# Nanobody design review: BrnT family toxin

The target is a bacterial BrnT family toxin.

Target sequence: MISWSRPCTFAAVHITGFHWDEGNINKSPEKHNVENWECEQIFFNEPLIILDDPKHSLTEKRWAVFGKTEAYRLIIVIFTKRGKLLRVISAIDMNQKERQFYEKNG

Starting nanobody, numbered sequentially along the chain: EVQLVESGGGVVQPGGSLRLSCVASRITDLSTAMAWYRQTPGNQRDWLANILSSGSAGYADSVKGRFTVSRDNAKNTVYLQMNSLRPEDTALYYCRDKISNYWGQGTLVTVSS

The predicted pose of the binder on its target:
């Protein structure tokens, strides 16, 4: 899978950090029980599947990343870029269809 | 070639503490993402903790509250402070560079009465 290996490898090597502030630091933990470090961790575990999110990119470009934690938790992180930093917008566990997609395409 | 060298392992009584170190080779700095694992004979390596260059850290449930990962980027070193050790913590402990996917050779921790 040419697109899978390039986005996953490139993202891991070029991530300089994550942008957390009052607007996002408690959102995923409180709403979806996904800790911020879990959101960060999946960017460094293979495989990663990164998709454009065109429906929500009218004012600020967004992406969805499908990935797994070291504890094998499968999550989707919605994020945007702020300069060289990644900003997590939300994170949630994969549902059954999303897990099937991840396993088939990863 | 990246080399990681773990140290600080040894024999300790239950309830005791140890601090492990993982030093990166002189050629490369610590990567953005470093992690600790452990392994018992015949089993897969179990993830314990990770730490990013920012200091952001995560822990497996089995060690949360007892183990603390930290890093000193100037010394190219990652640490694992292990407190309240139990016999089931007996294992070979490895550090890993998550970017290059290199592993150290491990340092043995034995917890016995």
């Amino acid at each position: 899978m040419i697109s899978w290996s390039r986005p996953c490898t490139f993202a891991a090597v070029h991530i300089t950090g994550f942008h957390w502030d009052e607007g996002n630091i408690n959102k995923s933990p409180e709403k979806h029980n996904v800790e911020n470090w879990e959101c960060e961790q999946i960017f460094f575990n293979e495989p990663l599947i990164i998709l454009d999110d065109p429906k929500h990119s009218l004012t600020e470009k967004r992406w969805a990343v499908f990935g797994k934690t070291e504890a094998y938790r499968l999550i989707i992180v919605i994020f945007t870029k702020r300069g060289k930093l990644l900003r997590v917008i939300s994170a949630i566990d994969m549902n059954q269809k999303e897990r099937q997609f991840y396993e088939k395409n990863g | 070639e990246v080399q990681l060298v773990e140290s600080g392992g040894g024999v300790v009584q239950p309830g005791g503490s140890l601090r492990l170190s993982c030093v990166a080779s002189r050629i490369t700095d610590l990567s953005t993402a470093m992690a600790w694992y452990r392994q018992t004979p015949g089993n897969q390596r179990d993830w314990l903790a990770n730490i990013l260059s920012s200091g952001s850290a995560g822990y497996a449930d089995s060690v949360k509250g007892r183990f603390t990962v930290s890093r000193d980027n100037a010394k190219n070193t990652v640490y694992l402070q292990m407190n309240s050790l139990r016999p089931e913590d007996t294992a070979l402990y490895y550090c890993r560079d998550k970017i290059s996917n290199y592993w150290g050779q491990g340092t043995l921790v034995t917890v016995s009465s």

All structures and binding effects described here are computed, not measured.

## 1. G58→S

Binder G58, in CDR2, only grazes target W37. G58→S yields a binder predicted to grip the target far less firmly than the starting design, which is kept.

The variant cannot be placed on the target with confidence. Glycine may be needed here because it leaves room for the target's indole ring, or because it allows a backbone shape that other residues resist.

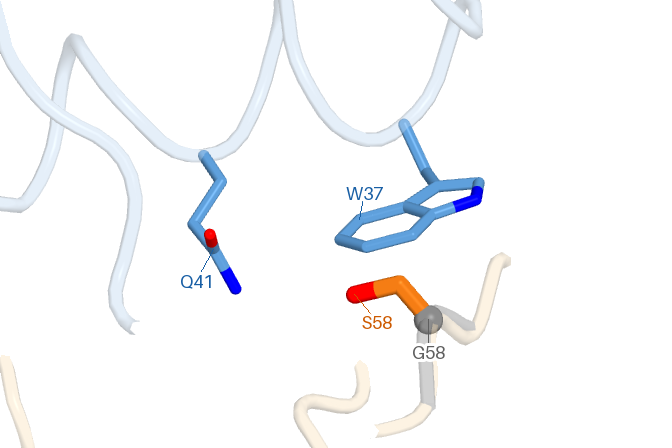
G58→S is overlaid on the earlier pose near target W37 and Q41, with the old side chain gray, the new one orange and the target blue. The close-ups each come from a single predicted structure, whose polar contacts are dashed; the description keeps to bonds found in a majority of the models.

## 2. N50→T + L52→I + Y59→Q

All three binder positions are in CDR2. N50 hydrogen-bonds to target Q41, L52 rests against target F18, E40 and F44, and Y59 brushes target W37. If this variant is tested, it should come out ahead of the starting design, so it becomes the best design so far.

The binder shifts on the target. T50 keeps the bond to Q41, I52 now lies against target N36, W37 and E40, and Q59 makes no lasting contact. Binder S56 trades its bond to E40 for one to the backbone of W37, and the backbone of binder A57 also bonds to W37. Binder A33 leaves F44, and binder K98 loses a bond to target N45.

The β-branched threonine and isoleucine may seat CDR2 more snugly against the helix carrying W37, but no single substitution can be credited.

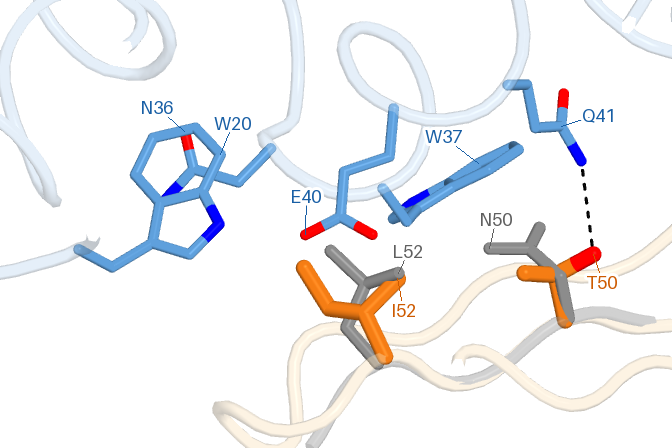
N50→T and L52→I are shown with target W20, N36, W37, E40 and Q41, the old binder overlaid on the new pose.

## 3. S56→Y + A57→T + I99→F

Binder S56 sits against target W37 and bonds to its backbone, while binder A57 bonds to W37 through its own backbone. I99, in CDR3, touches target F44. The combination, compared with the best design so far, is predicted to reduce affinity sharply and is dropped.

Y56 reaches target I25 and N36 but gives up the bond to W37. T57 keeps its backbone bond, and F99 spreads over target T16, G17, F18 and F44. The added aromatic contact may not repay the loss of the serine's bond, though the three effects cannot be separated here.

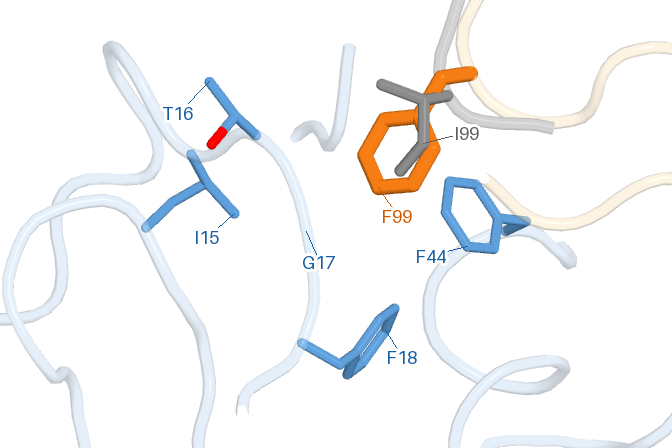
I99→F is shown with target I15, T16, G17, F18 and F44.

## 4. G58→S

This substitution returns on the shifted binder, where G58 still lies at the edge of target W37. Against the best design so far, the variant is predicted to bind much more weakly and is set aside.

Again no reliable pose emerges, suggesting that the preference for glycine survives the changes around it.

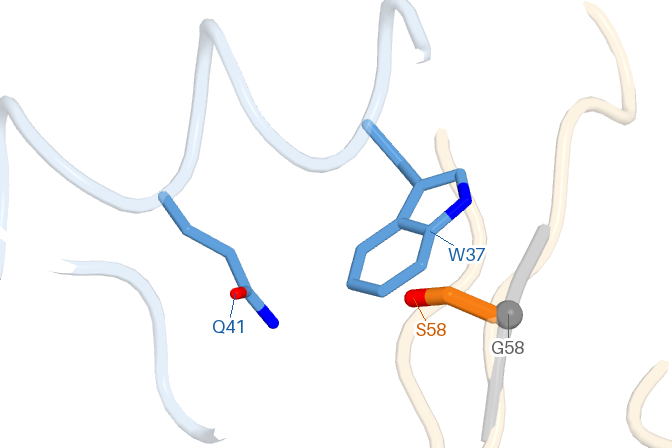
G58→S is overlaid on the earlier pose beside target W37 and Q41.

## 5. S56→R + G58→S + K98→Y

Binder S56 and G58 both face target W37. Binder K98, in CDR3, leans on target F44 and forms a salt bridge with target E70. These substitutions are expected to weaken binding greatly, and none is kept.

The model finds no convincing complex. Tyrosine cannot form the salt bridge, but G58→S is damaging enough alone that the result says little about position 98.

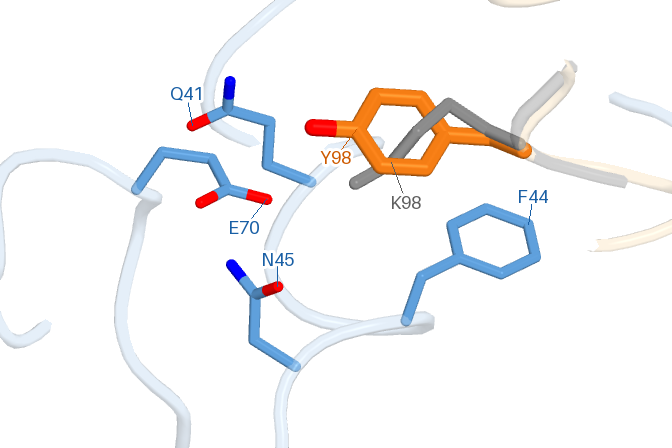
K98→Y is overlaid on the earlier pose among target Q41, F44, N45 and E70.

## 6. T50→V + S56→T + R96→K

Binder T50 bonds to target Q41, S56 bonds to the backbone of target W37, and R96, in CDR3, makes marginal contact with target E70. The substitutions yield a binder predicted to hold the target far less firmly than the best design so far, which stands.

Although each change looks conservative, the pose becomes uncertain. Valine has threonine's shape without its hydroxyl, so it cannot bond to Q41, and the added methyl at 56 may crowd the target backbone. Either could contribute, as could the change at 96.

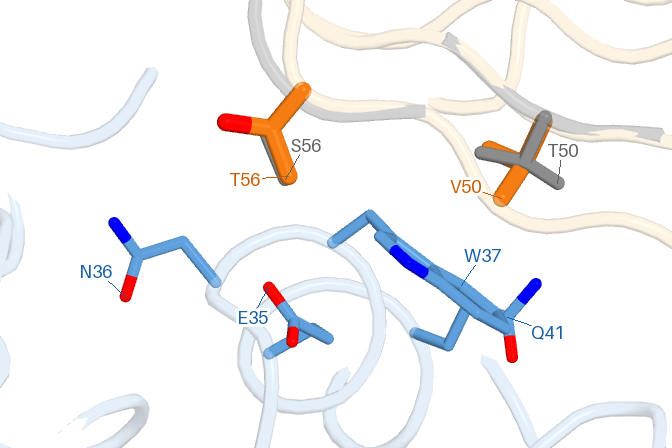
T50→V and S56→T are overlaid on the earlier pose with target E35, N36, W37 and Q41.

## 7. S56→D

Only binder S56 changes, the residue that rests on target W37 and bonds to its backbone. If tested, S56→D should come out behind the best design so far, so serine stays.

D56 preserves the backbone bond but brings a negative charge close to target E35. Repulsion between the carboxylates is the likely cost.

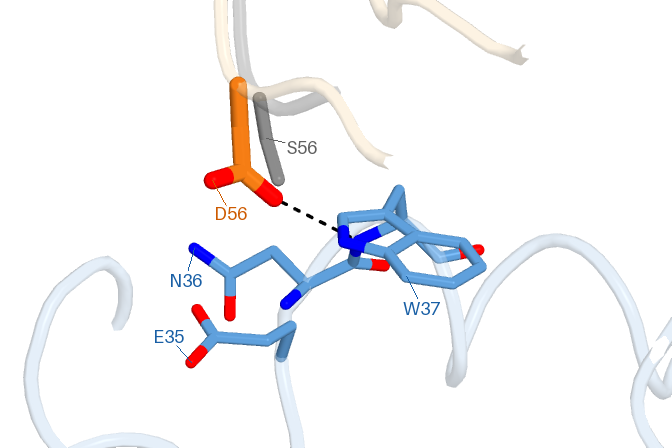
S56→D is shown with target E35, N36 and W37.

## 8. G58→A

Alanine adds just a methyl group where binder G58 skims target W37. Compared with the best design so far, G58→A is predicted to reduce affinity severely and is not adopted.

No dependable pose results. Since alanine and serine behave alike, the problem is probably having any side chain here, whatever its polarity.

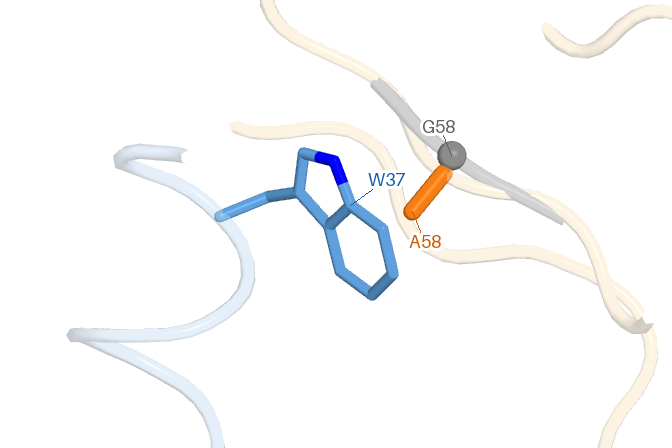
G58→A is overlaid on the earlier pose next to target W37.

## 9. T50→K + G58→Q + K98→P

Binder T50 bonds to target Q41, G58 borders target W37, and K98 contacts target F44 and E70. Set against the best design so far, this variant is predicted to bind far more weakly and is discarded.

Its position on the target is unresolved. Losing the glycine could be enough, but lysine at 50 is also much longer than threonine, and proline at 98 removes a charge and constrains the CDR3 backbone.

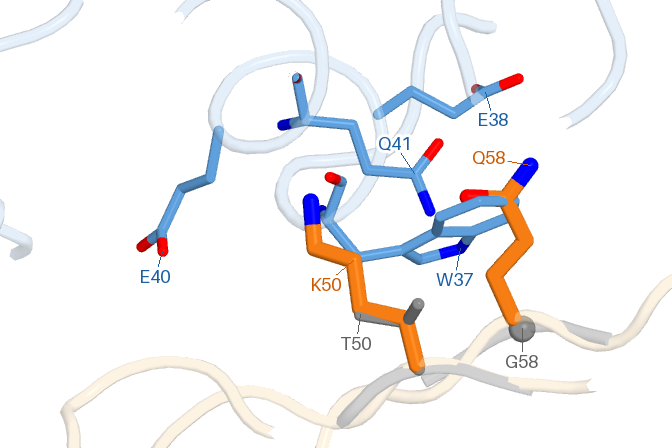
T50→K and G58→Q are overlaid on the earlier pose with target W37, E38, E40 and Q41.

## 10. I52→F + S56→W + I99→M

Binder I52 lies against target N36, W37 and E40, S56 bonds to the W37 backbone, and I99 touches target F44. The set is expected to weaken binding substantially and is not carried forward.

The binder moves. F52 meets target W37, E40, Q41 and F44, W56 covers target W20, I25, N36 and W37, and M99 stays on F44. Binder T32 and A33 reach F44, and binder S54 bonds to E40. However, positions 56 and 57 both lose their hydrogen bonds to W37. The large rings plausibly push CDR2 out of its close fit, which wider contact does not make up for.

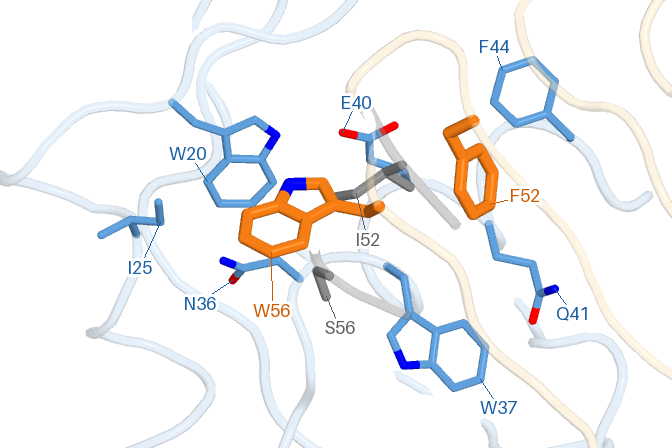
I52→F and S56→W are shown with target W20, I25, N36, W37, E40, Q41 and F44.

## 11. A57→F

Binder A57 bonds to target W37 through its backbone. A57→F yields a binder predicted to grip less firmly than the best design so far, so alanine remains.

F57 keeps that bond, and its ring finds no steady partner on the target. The contacts do not explain the decline.

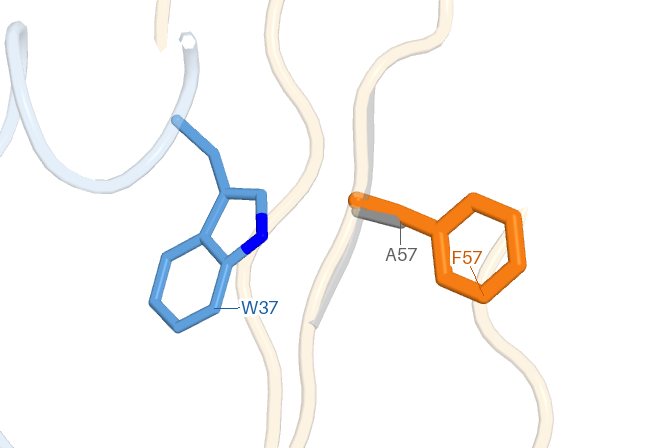
A57→F is shown beside target W37.

## 12. S56→Y + G58→E + I99→L

Binder S56 and G58 sit by target W37, and I99 rests on target F44. If tested, this variant should finish far behind the best design so far, and it is dropped.

The complex cannot be modelled reliably. The loss of G58 is the likeliest cause, perhaps compounded by tyrosine at 56, leaving leucine at 99 impossible to judge.

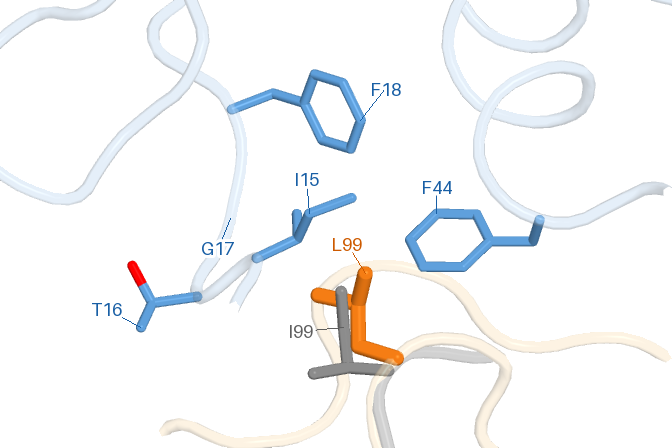
I99→L is overlaid on the earlier pose with target I15, T16, G17, F18 and F44.

## 13. S56→R

Arginine replaces binder S56, which bonds to the backbone of target W37, near the acidic target E35. Relative to the best design so far, S56→R is predicted to reduce affinity steeply and is not kept.

No trustworthy pose is found. A positive charge might seem to suit E35, but arginine is probably too long for a site so close to the target backbone.

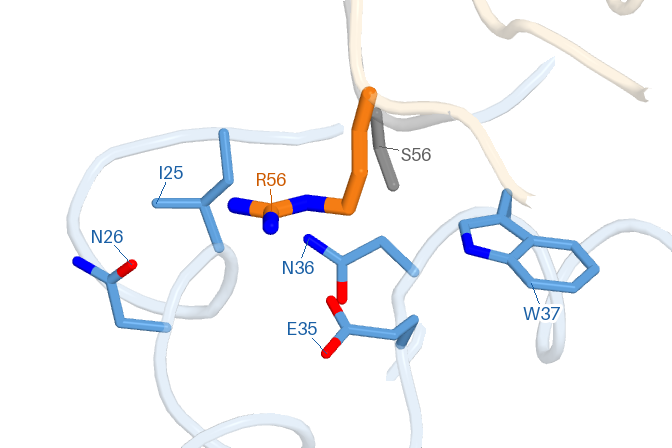
S56→R is overlaid on the earlier pose with target I25, N26, E35, N36 and W37.

## 14. A33→N

Binder A33, in CDR1, only just reaches target E40. Against the best design so far, the A33→N variant is predicted to bind more tightly, and it takes over that place.

N33 hydrogen-bonds to E40, and binder T50 now also rests against target W37. The amide probably helps by giving the carboxylate a hydrogen-bond donor, which alanine's methyl cannot do.

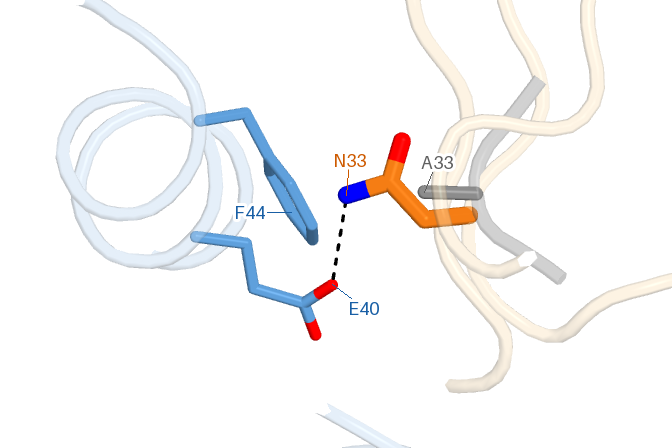
A33→N is shown with target E40 and F44.

## 15. N33→L

Leucine, similar in size but nonpolar, replaces binder N33, the partner of target E40. N33→L is expected to weaken binding, so asparagine is retained.

L33 lies against target E40 and F44 with no hydrogen bond. Binder T32 bonds to E40 instead, while binder K98 gains a bond to target N45 and leaves F44. These adjustments apparently fall short, consistent with E40 preferring a polar neighbor at 33.

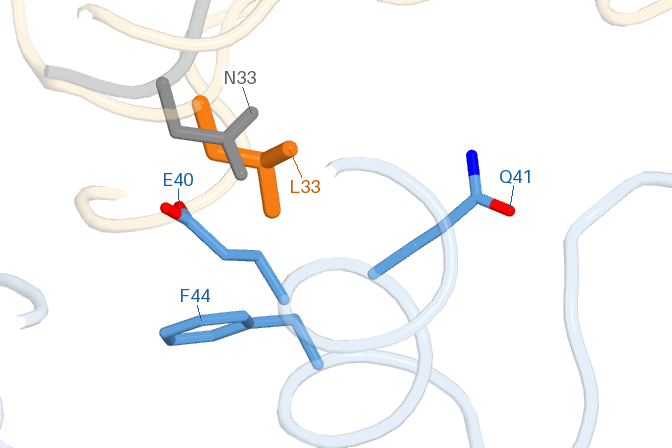
N33→L is shown with target E40, Q41 and F44.

## 16. S56→Y

Tyrosine is now the only change at binder S56, which still touches target W37 and bonds to its backbone. The resulting binder is predicted to grip far less firmly than the best design so far and is set aside.

Y56 contacts target I25 and N36 and loses the backbone bond. Binder Y37, in the framework, gains contact with target E70, but binder T50 parts from W37 and binder I52 from N36. The ring seems to loosen the fit of CDR2, which could also account for much of the loss in variant 3.

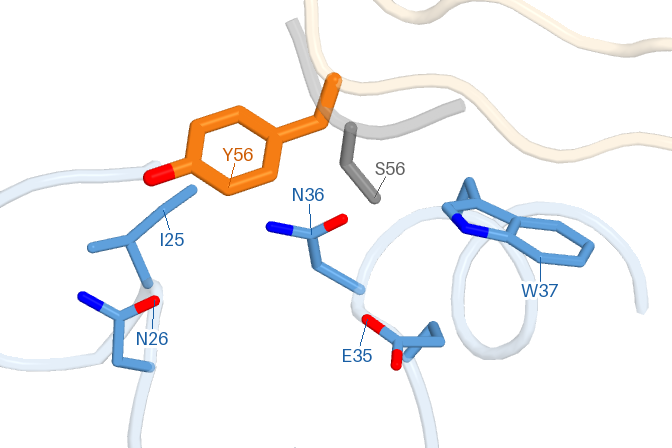
S56→Y is shown with target I25, N26, E35, N36 and W37.

## 17. T32→N + G58→M + I99→M

Binder T32, in CDR1, has no stable target contact, G58 grazes target W37, and I99 touches target T16 and F44. If tested, the variant should fall well behind the best design so far, which is kept.

The model settles on no clear pose, as with every other replacement of G58. That substitution probably masks any effect at 32 or 99.

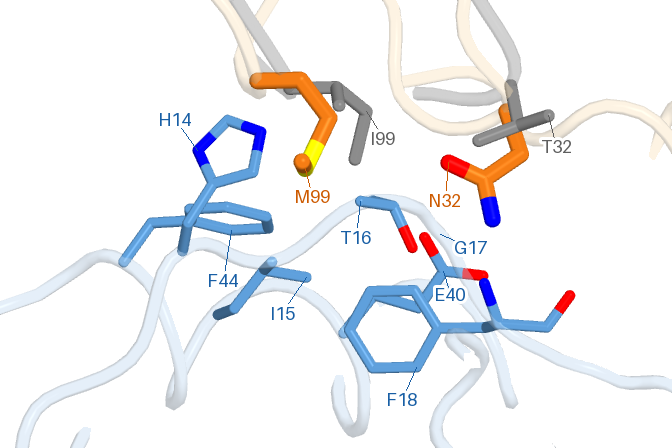
T32→N and I99→M are overlaid on the earlier pose with target H14, I15, T16, G17, F18, E40 and F44.

## 18. I52→V + S56→F + I99→N

Binder I52 nestles among target W20, N36, W37 and E40, S56 bonds to the W37 backbone, and I99 lies on target T16 and F44. Compared with the best design so far, the combination is predicted to reduce affinity greatly and is not adopted.

The binding arrangement is uncertain. Phenylalanine at 56 fits the pattern of bulky residues faring poorly there, although a smaller residue at 52 and a polar one at 99 may also give up hydrophobic contact.

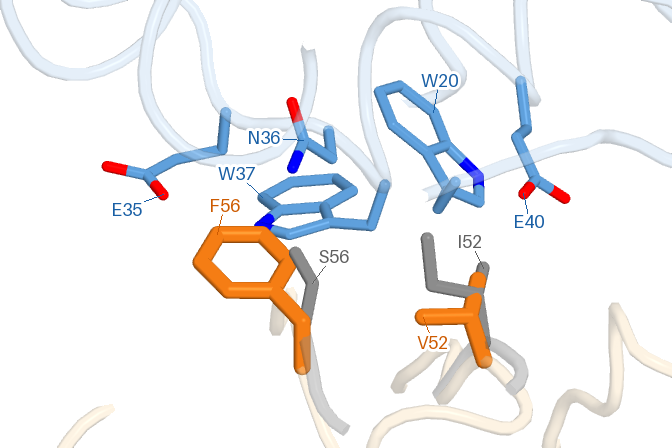
I52→V and S56→F are overlaid on the earlier pose with target W20, E35, N36, W37 and E40.

## The resulting design

The best design overall is variant 14, which carries A33→N + N50→T + L52→I + Y59→Q. It is predicted to bind far better than the starting nanobody, and its interface is modelled with confidence.

Final sequence: EVQLVESGGGVVQPGGSLRLSCVASRITDLSTNMAWYRQTPGNQRDWLATIISSGSAGQADSVKGRFTVSRDNAKNTVYLQMNSLRPEDTALYYCRDKISNYWGQGTLVTVSS

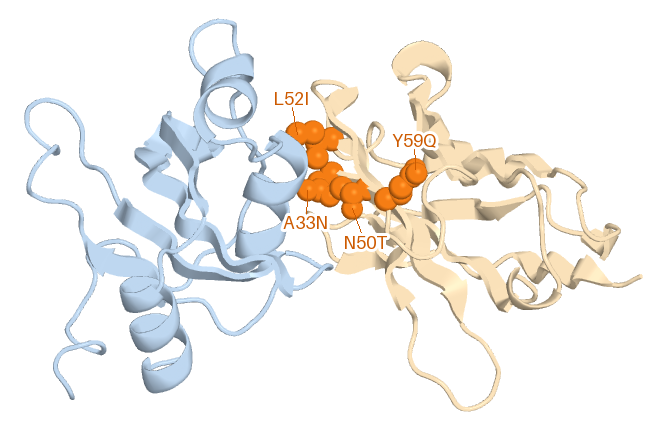
The whole final complex is shown with the target pale blue, the binder pale orange and the side chains that differ from the start as orange spheres.

## What this target wants

The predictions favor a compact CDR2 fitted closely against target W37. The clearest preferences are glycine at binder 58 and a small, neutral serine at 56 that bonds to the W37 backbone. Alanine at 57, which bonds through its own backbone, is favored over phenylalanine. T50 supplies a hydroxyl for target Q41, and I52 supplies a branched hydrophobic side chain against target W20, N36, W37 and E40, though these two were only changed in combinations.

At binder 33, the predictions favor a polar donor for target E40, with asparagine ahead of both alanine and leucine.

The rest of the modelled interface centers on target F44 and E70. Binder K98 offers an aliphatic stem to F44 and a positive charge to E70, and the hydrophobic I99 covers target T16 and F44. In the framework, Y37 bonds to E70 and W47 lies against target W37 and E70. None of these four was changed alone, so the case for keeping them rests on their contacts.

The predictions argue against any side chain at binder 58, bulky residues at 56, and a negative charge there near target E35. Here, reaching more of the target with large aromatic rings is not predicted to make up for losing the close hydrogen bonds around W37.